Target, the HTH-type transcriptional regulator SarZ: MKLDDILGFKLYKVTSLLKGQIFHQFFESGIDINFEQWIILNRLWDEDGLVQNDLLQKTMQTKGNLARTLKKMSEEGLINKKENEEDQRSARIFLTKKGQQLKTKLRPIALKKLAHATDGISANELKIVHRVLEQMAENLKRG

Starting design, a 92-residue minibinder: MTEEEAAAALYKEVLDFFEENGIDDDEGFELLLILYFRFQANGGDPRAAANFMEVLENLGEDAEEIYEIFYEFTPPELKEQFEAAYEEAFLN

Structure prediction before any mutation:
Amino acid sequence: MKLDDILGFKLYKVTSLLKGQIFHQFFESGIDINFEQWIILNRLWDEDGLVQNDLLQKTMQTKGNLARTLKKMSEEGLINKKENEEDQRSARIFLTKKGQQLKTKLRPIALKKLAHATDGISANELKIVHRVLEQMAENLKRG
Amino acid sequence: MTEEEAAAALYKEVLDFFEENGIDDDEGFELLLILYFRFQANGGDPRAAANFMEVLENLGEDAEEIYEIFYEFTPPELKEQFEAAYEEAFLN
Repeated sequence: MKLDDILGFKLYKVTSLLKGQIFHQFFESGIDINFEQWIILNRLWDEDGLVQNDLLQKTMQTKGNLARTLKKMSEEGLINKKENEEDQRSARIFLTKKGQQLKTKLRPIALKKLAHATDGISANELKIVHRVLEQMAENLKRG
Repeated sequence: MTEEEAAAALYKEVLDFFEENGIDDDEGFELLLILYFRFQANGGDPRAAANFMEVLENLGEDAEEIYEIFYEFTPPELKEQFEAAYEEAFLN
């Protein structure tokens, strides 16, 4: 069995190509963000004001890498971190206006690349792909 | 309006409509935009348009208003083809 025929490598290859091409297009559009920042932005666009520990779980990053990425995003004016100075609780992460405004610029770019990647694939096939990948992710979390 | 600005505006209008009408179908939202962008990029691909209308049908009573949003943003040279796909799916 050749490497290109293995399911795991097909997943890796598609993900690598898609990621590379999306971030190239972000850069061409004047936006210099990396994959870790992109995932954090998407989580906050879905739910702003997340506690940092919730972000850690939702981004699947290490605690140290998340802290470094959040610091960089704050320095770039994308987020504000609101510390709870008296409480033993984690800080909450909020989008700035700049961070909020990136949603309608960046998500269409990603969707257009996905449109290119899925050319010739039917809506029903895409629904099956969604279901299969969700099941695989759930199985891996249980193991 | 640039192509990039138009895509951003379309994305925002569809998103706002889904939120304002309580349409909790993230997969449907993504599929509509992906298929619409395929339709535009391929110069009016009939298969992409037909697949778009299939996804749109699953949105039930909201389908017509969502169609009108996409129609408004459709380039003039593609409007006739897009409308024909809608008519084929919903009026036949």

The site on SarZ is mostly helical, running from K103 to H130 with a loop at D119–S122, plus the outlying S29. Binder helix 1 lies against K103–L111, helix 2 covers L111–H130, and helix 3 reaches A123. Any residue numbered above 92 is the target's, and lower numbers are the binder's unless I say otherwise.

All structures and binding effects here are computed, not measured, so they may be mistaken. Each mutant is built on and compared with the parent, meaning the best design so far.

## Mutant 1: L35Y+N42K

As long as it carries L35Y+N42K, the binder is predicted to underperform the parent. L35 only grazes A123, whereas tyrosine hydrogen-bonds to the I121–A123 backbone, and K42 turns a hydrogen bond with D119 into a salt bridge. However, R38 loses packing against A115 and T118, as does N51 against A123, which may outweigh those gains.

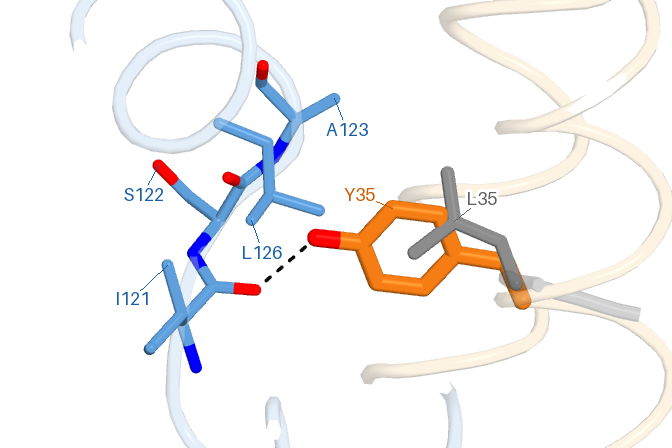
L35Y beside target I121, S122, A123 and L126, with the old side chain gray, the new one orange and target residues blue. Only one of the repeated predictions is pictured each time, with dashes for its possible hydrogen bonds; the text follows the consensus of the predictions, so the two can differ.

## Mutant 2: L31V+F37E+N42H

The set L31V+F37E+N42H stands far below the parent in predicted binding. No reliable pose emerges, so I can only reason from the old contacts. Valine shortens the side chain against L126 and K127, glutamate puts a charge where F37 covered L111, and histidine replaces a hydrogen-bond partner of D119.

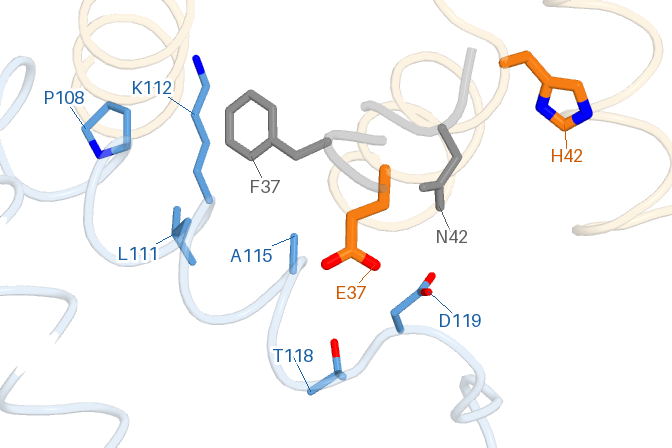
F37E and N42H, overlaid on the parent's pose, near target L111, K112 and D119.

## Mutant 3: L35I+D45N

In a word, the prediction for L35I+D45N is worse. Isoleucine skims A123 just as leucine did. N45 removes a negative charge near D119 but finds no stable partner. E4 gains a hydrogen bond to target Q25, while the loss of E27's packing with H130 and N51's with A123 may account for the drop.

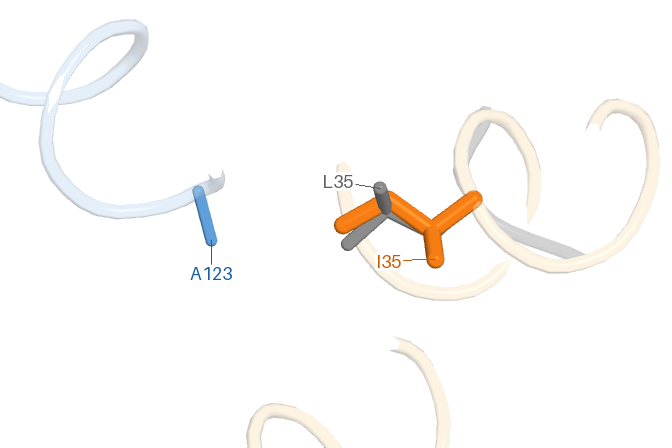
L35I next to target A123.

## Mutant 4: E4K+L15M

Here E4K+L15M sharply lowers predicted binding. E4 hydrogen-bonded to target S29 and L15 brushed K103, but the mutant cannot be placed with confidence. A charge reversal near this lysine-rich surface could be unfavorable, though it isn't tested alone.

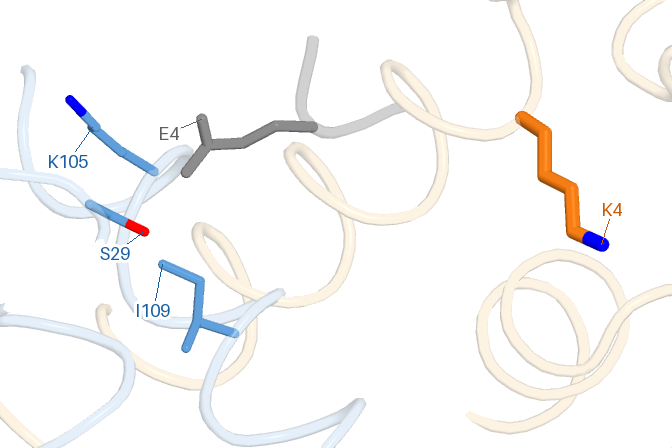
E4K, overlaid on the parent's pose, near target S29, K105 and I109.

## Mutant 5: E30P+F37Y

With E30P+F37Y included, the binder is expected to fall far short of the parent. Y37 keeps phenylalanine's contacts with L111 and K112. P30 gives up the hydrogen bond to H130, and E27 loses its contact there too. Proline lacks a backbone NH and may distort helix 2, making it my main suspect.

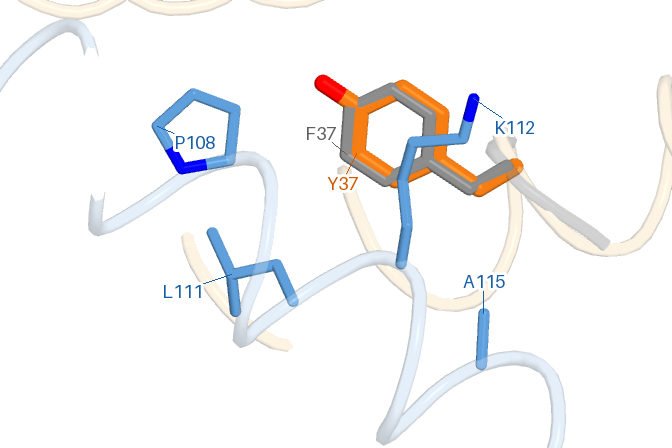
F37Y among target P108, L111, K112 and A115.

## Mutant 6: E4H+A8S

For the pair E4H+A8S, the predicted standing is far behind the parent. The substitutions replace the glutamate bonded to target S29 and the alanine resting on T104. Without a trustworthy pose, the contacts can't tell us which matters.

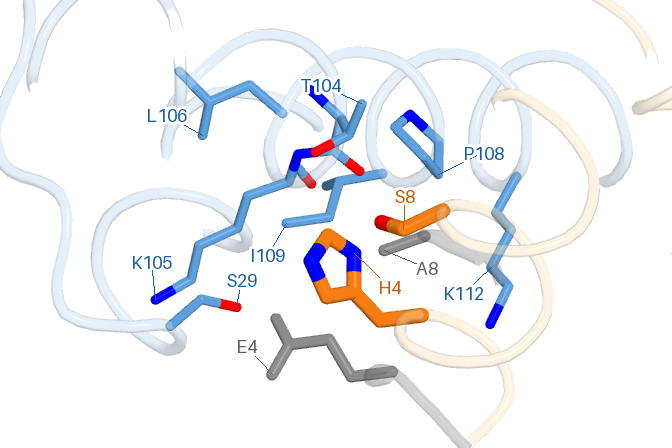
E4H and A8S, overlaid on the parent's pose, near target S29, T104 and P108.

## Mutant 7: E27L+R38K

If I had to sum up the prediction for E27L+R38K, it would be much worse. L27 still lies against H130. K38 keeps the backbone hydrogen bonds to T118 and I121 but loses arginine's packing against T118 and D119, and N51 slips off A123. Arginine's broad, flat tip may fit this loop better than lysine's amine.

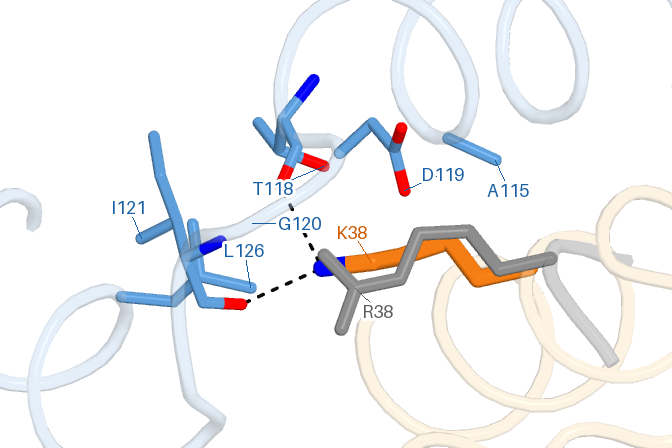
R38K beside target A115, T118, D119 and I121.

## Mutant 8: E27L+L35Y

Here E27L+L35Y raises predicted binding, and this becomes the parent. L27 offers H130 a nonpolar surface. Y35 replaces a glancing contact with packing against S122 and A123 and hydrogen bonds to the I121–A123 backbone. F37 also reaches P108 and E54 bonds to N124, although N42 lets go of D119.

Both substitutions appeared earlier in losing mutants. That casts suspicion on their partners, N42K and R38K, but doesn't show which of the two helps here.

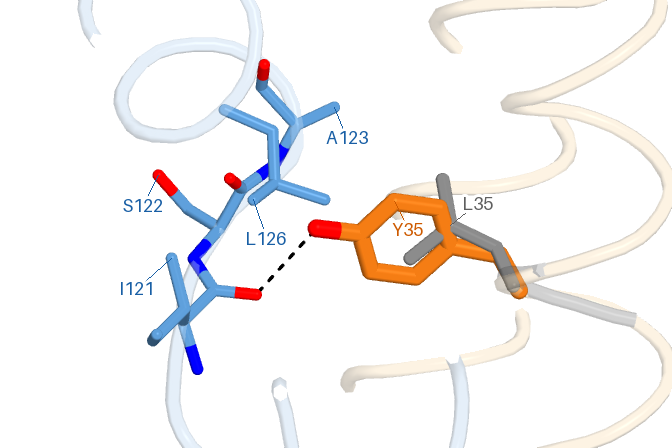
L35Y with target I121, S122, A123 and L126.

## Mutant 9: A8S+L15E+L33M

With A8S+L15E+L33M in place, the binder is predicted to outbind the parent, and all three carry forward. S8 turns a faint contact into a hydrogen bond with the T104 backbone. E15 swaps leucine's packing against K103 for a salt bridge, and M33 covers L111 as leucine did. The new polar pairings plausibly help, even as E4 loses its bond to target S29.

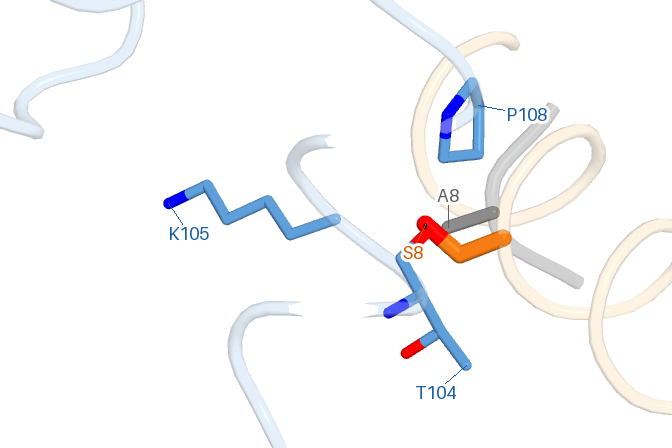
A8S near target T104, K105 and P108.

## Mutant 10: L27Y+Y35L+R38Y

The set L27Y+Y35L+R38Y ranks far beneath the new parent in modelled binding, with no dependable pose. It puts a larger ring by H130 and removes both Y35 and R38, which hydrogen-bond to the backbone around the target loop. Losing that network is a likely cause.

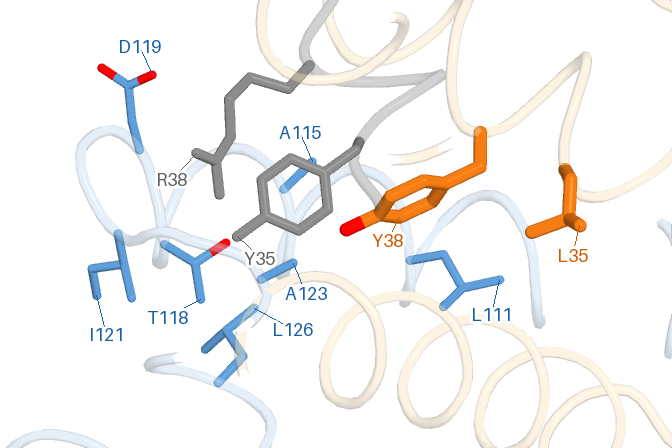
R38Y and Y35L, overlaid on the parent's pose, near target T118, D119, I121 and A123.

## Mutant 11: Y11D+N51H

My short reading of the prediction for Y11D+N51H is much worse. Y11 spread across K103, T104, R107, P108 and L111. Aspartate forms a salt bridge with R107 but keeps only the P108 packing. H51 touches S122 without asparagine's backbone bond to A123. A new charge pair apparently can't repay those losses.

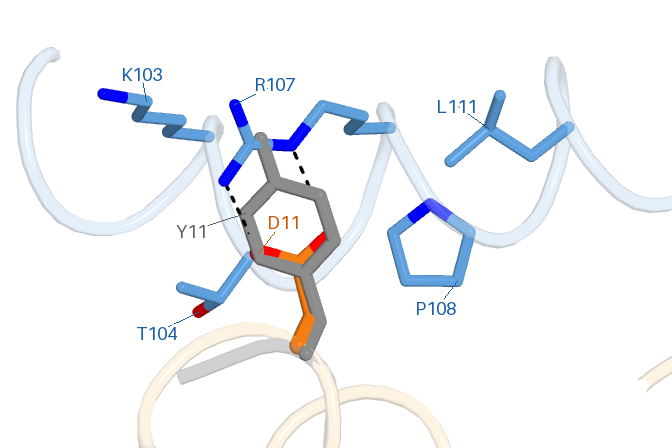
Y11D among target K103, T104, R107, P108 and L111.

## Mutant 12: K12Q+E15D

Here K12Q+E15D keeps predicted binding about steady, so the parent stays. Glutamine leans on T104 as lysine did, and aspartate preserves the K103 salt bridge. Either acid seems able to reach from position 15.

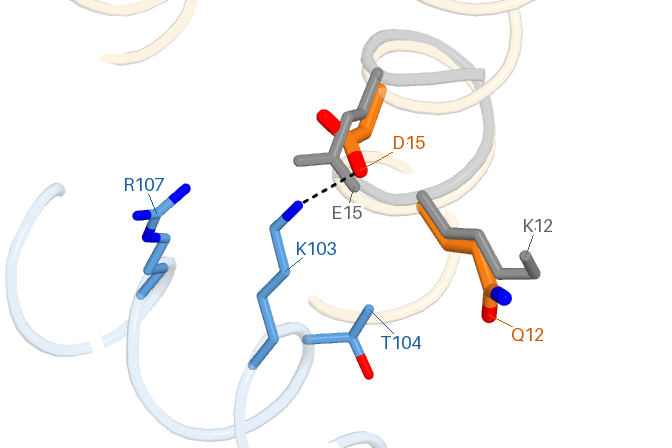
E15D and K12Q near target K103, T104 and R107.

## Mutant 13: A7I+L27Q+E30W

As long as A7I+L27Q+E30W is present, expect the binder to trail the parent badly. I7 firms up contact with P108 and K112, but Q27 hardly reaches H130, and W30 trades the H130 hydrogen bond for contact with R107 and L111. L31 also leaves L126 and K127, suggesting that helix 2 sits less well.

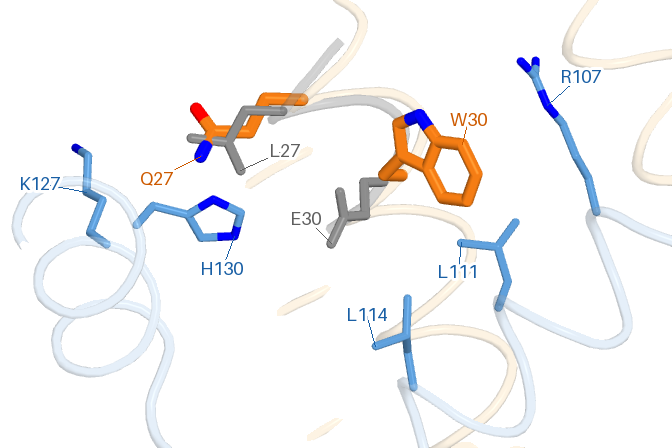
E30W and L27Q near target R107, L111, K127 and H130.

## Mutant 14: E30T+I34Y

The pair E30T+I34Y places far below the parent in predicted binding. Y34 adds L111 and L126 to isoleucine's contacts with L114 and A115, while T30 loses the H130 hydrogen bond. K12 and N51 also lose packing. The ring may be too bulky, the glutamate may be missed, or both.

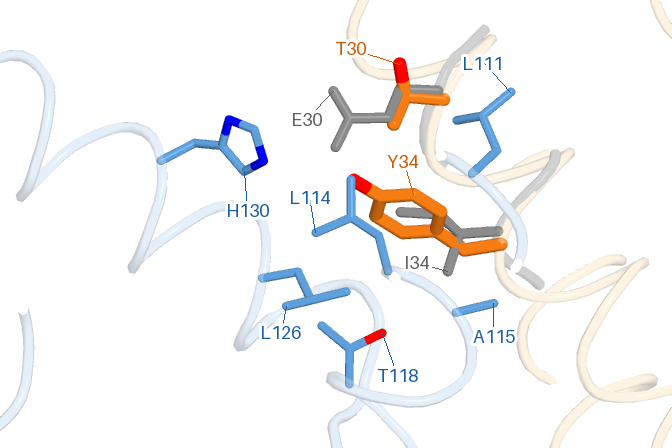
I34Y and E30T near target L111, L114, A115, L126 and H130.

## Mutant 15: S8A+K12Q+M33F

In a word, S8A+K12Q+M33F is predicted to be neutral, and the parent is kept. A8 and Q12 still meet T104, and F33 takes over on L111. The serine hydrogen bond and the R38–D119 salt bridge both disappear, so neither looks essential in this combination.

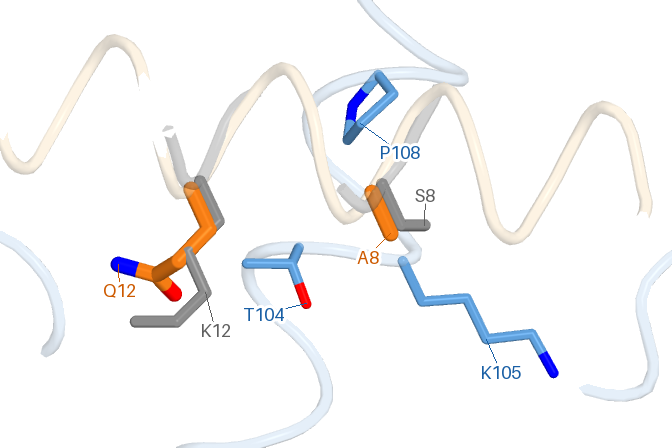
S8A and K12Q beside target T104, K105 and P108.

## Mutant 16: A7E+L31V

Here A7E+L31V greatly lowers predicted binding. E7 gains a salt bridge with K112, which alanine scarcely reached. The shorter V31 keeps L126 but exchanges K127 for A123, and K12, Y35 and N51 each lose some packing. Leucine's reach may matter, although E7 could also be shifting the fit.

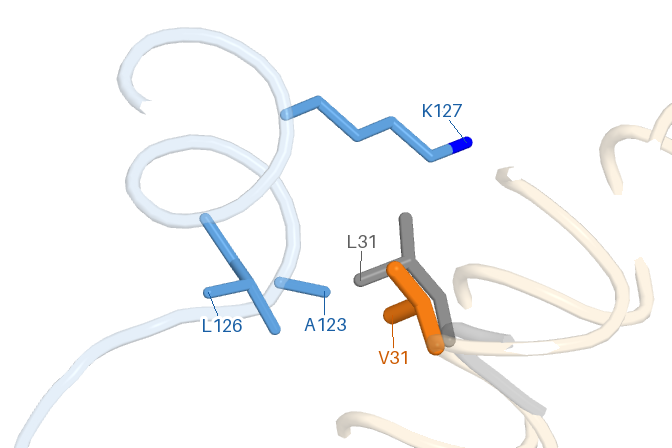
L31V with target A123, L126 and K127.

## Mutant 17: Y11H+L31K+Y35D

Carrying Y11H+L31K+Y35D, the binder is predicted to underperform the parent by a wide margin. H11 retains only R107 and P108 from tyrosine's footprint. K31 and D35 make no lasting contact, and L27 and E30 both lose H130. Charged side chains probably suit the nonpolar patch around A123 and L126 poorly.

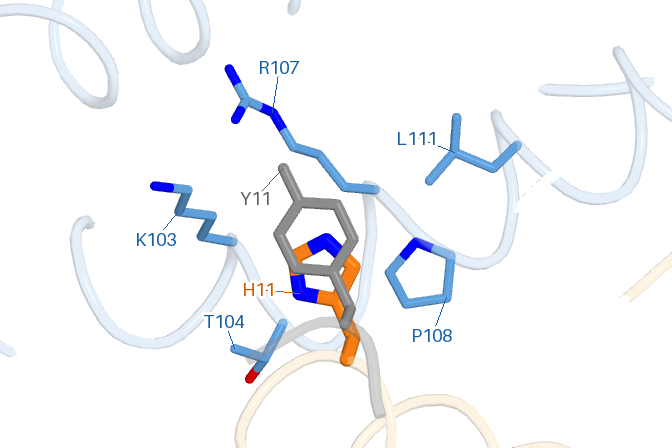
Y11H among target K103, T104, R107, P108 and L111.

## Mutant 18: A7V+E15A

For A7V+E15A, the predicted standing is below the parent. Valine sits more fully against P108 and K112 than alanine did, but A15 gives up the K103 salt bridge. Together with the tolerated aspartate in mutant 12, this suggests that an acid at 15 is useful.

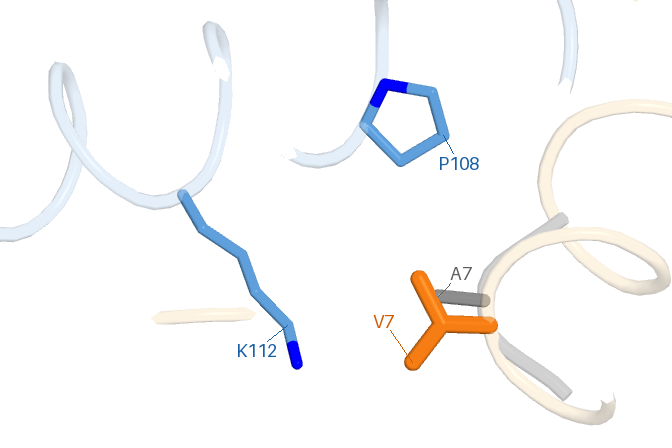
A7V beside target P108 and K112.

## What the target wants

The best design overall is mutant 9, which carries A8S+L15E+E27L+L33M+L35Y. It is predicted to bind better than the start, with a confidently modelled interface.

Final sequence: MTEEEAASALYKEVEDFFEENGIDDDLGFELLMIYYFRFQANGGDPRAAANFMEVLENLGEDAEEIYEIFYEFTPPELKEQFEAAYEEAFLN

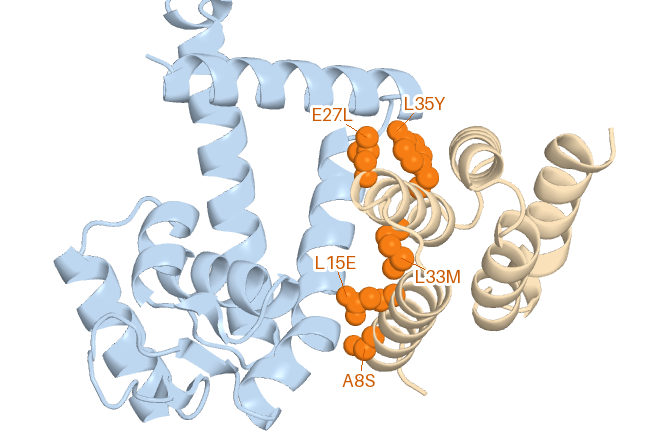
The final complex, with the target pale blue, the binder pale orange and side chains that differ from the start as orange spheres.

Every mutant combines substitutions, so preferences at single positions are inferences. On helix 1, the predictions favor tyrosine at 11 lying across K103–L111, an acid at 15 facing K103, and a small residue at 8 against T104. Position 12 accepts lysine or glutamine.

On helix 2, they favor a fitted hydrophobic face: L31 against L126 and K127, I34 against L114 and A115, and F37 over P108, L111 and K112, with methionine or phenylalanine at 33. L27 and E30 meet H130. Around the target loop, the preference is for Y35 and R38, which combine packing with hydrogen bonds to the backbone, supported by N51 and E54 from helix 3.

The predictions disfavor combinations that shrink or charge the hydrophobic anchors, enlarge I34, or replace E30 or R38. Be wary of judging a mutant by its new contacts alone, since several gain a salt bridge or extra packing yet are predicted to bind worse while existing contacts come loose.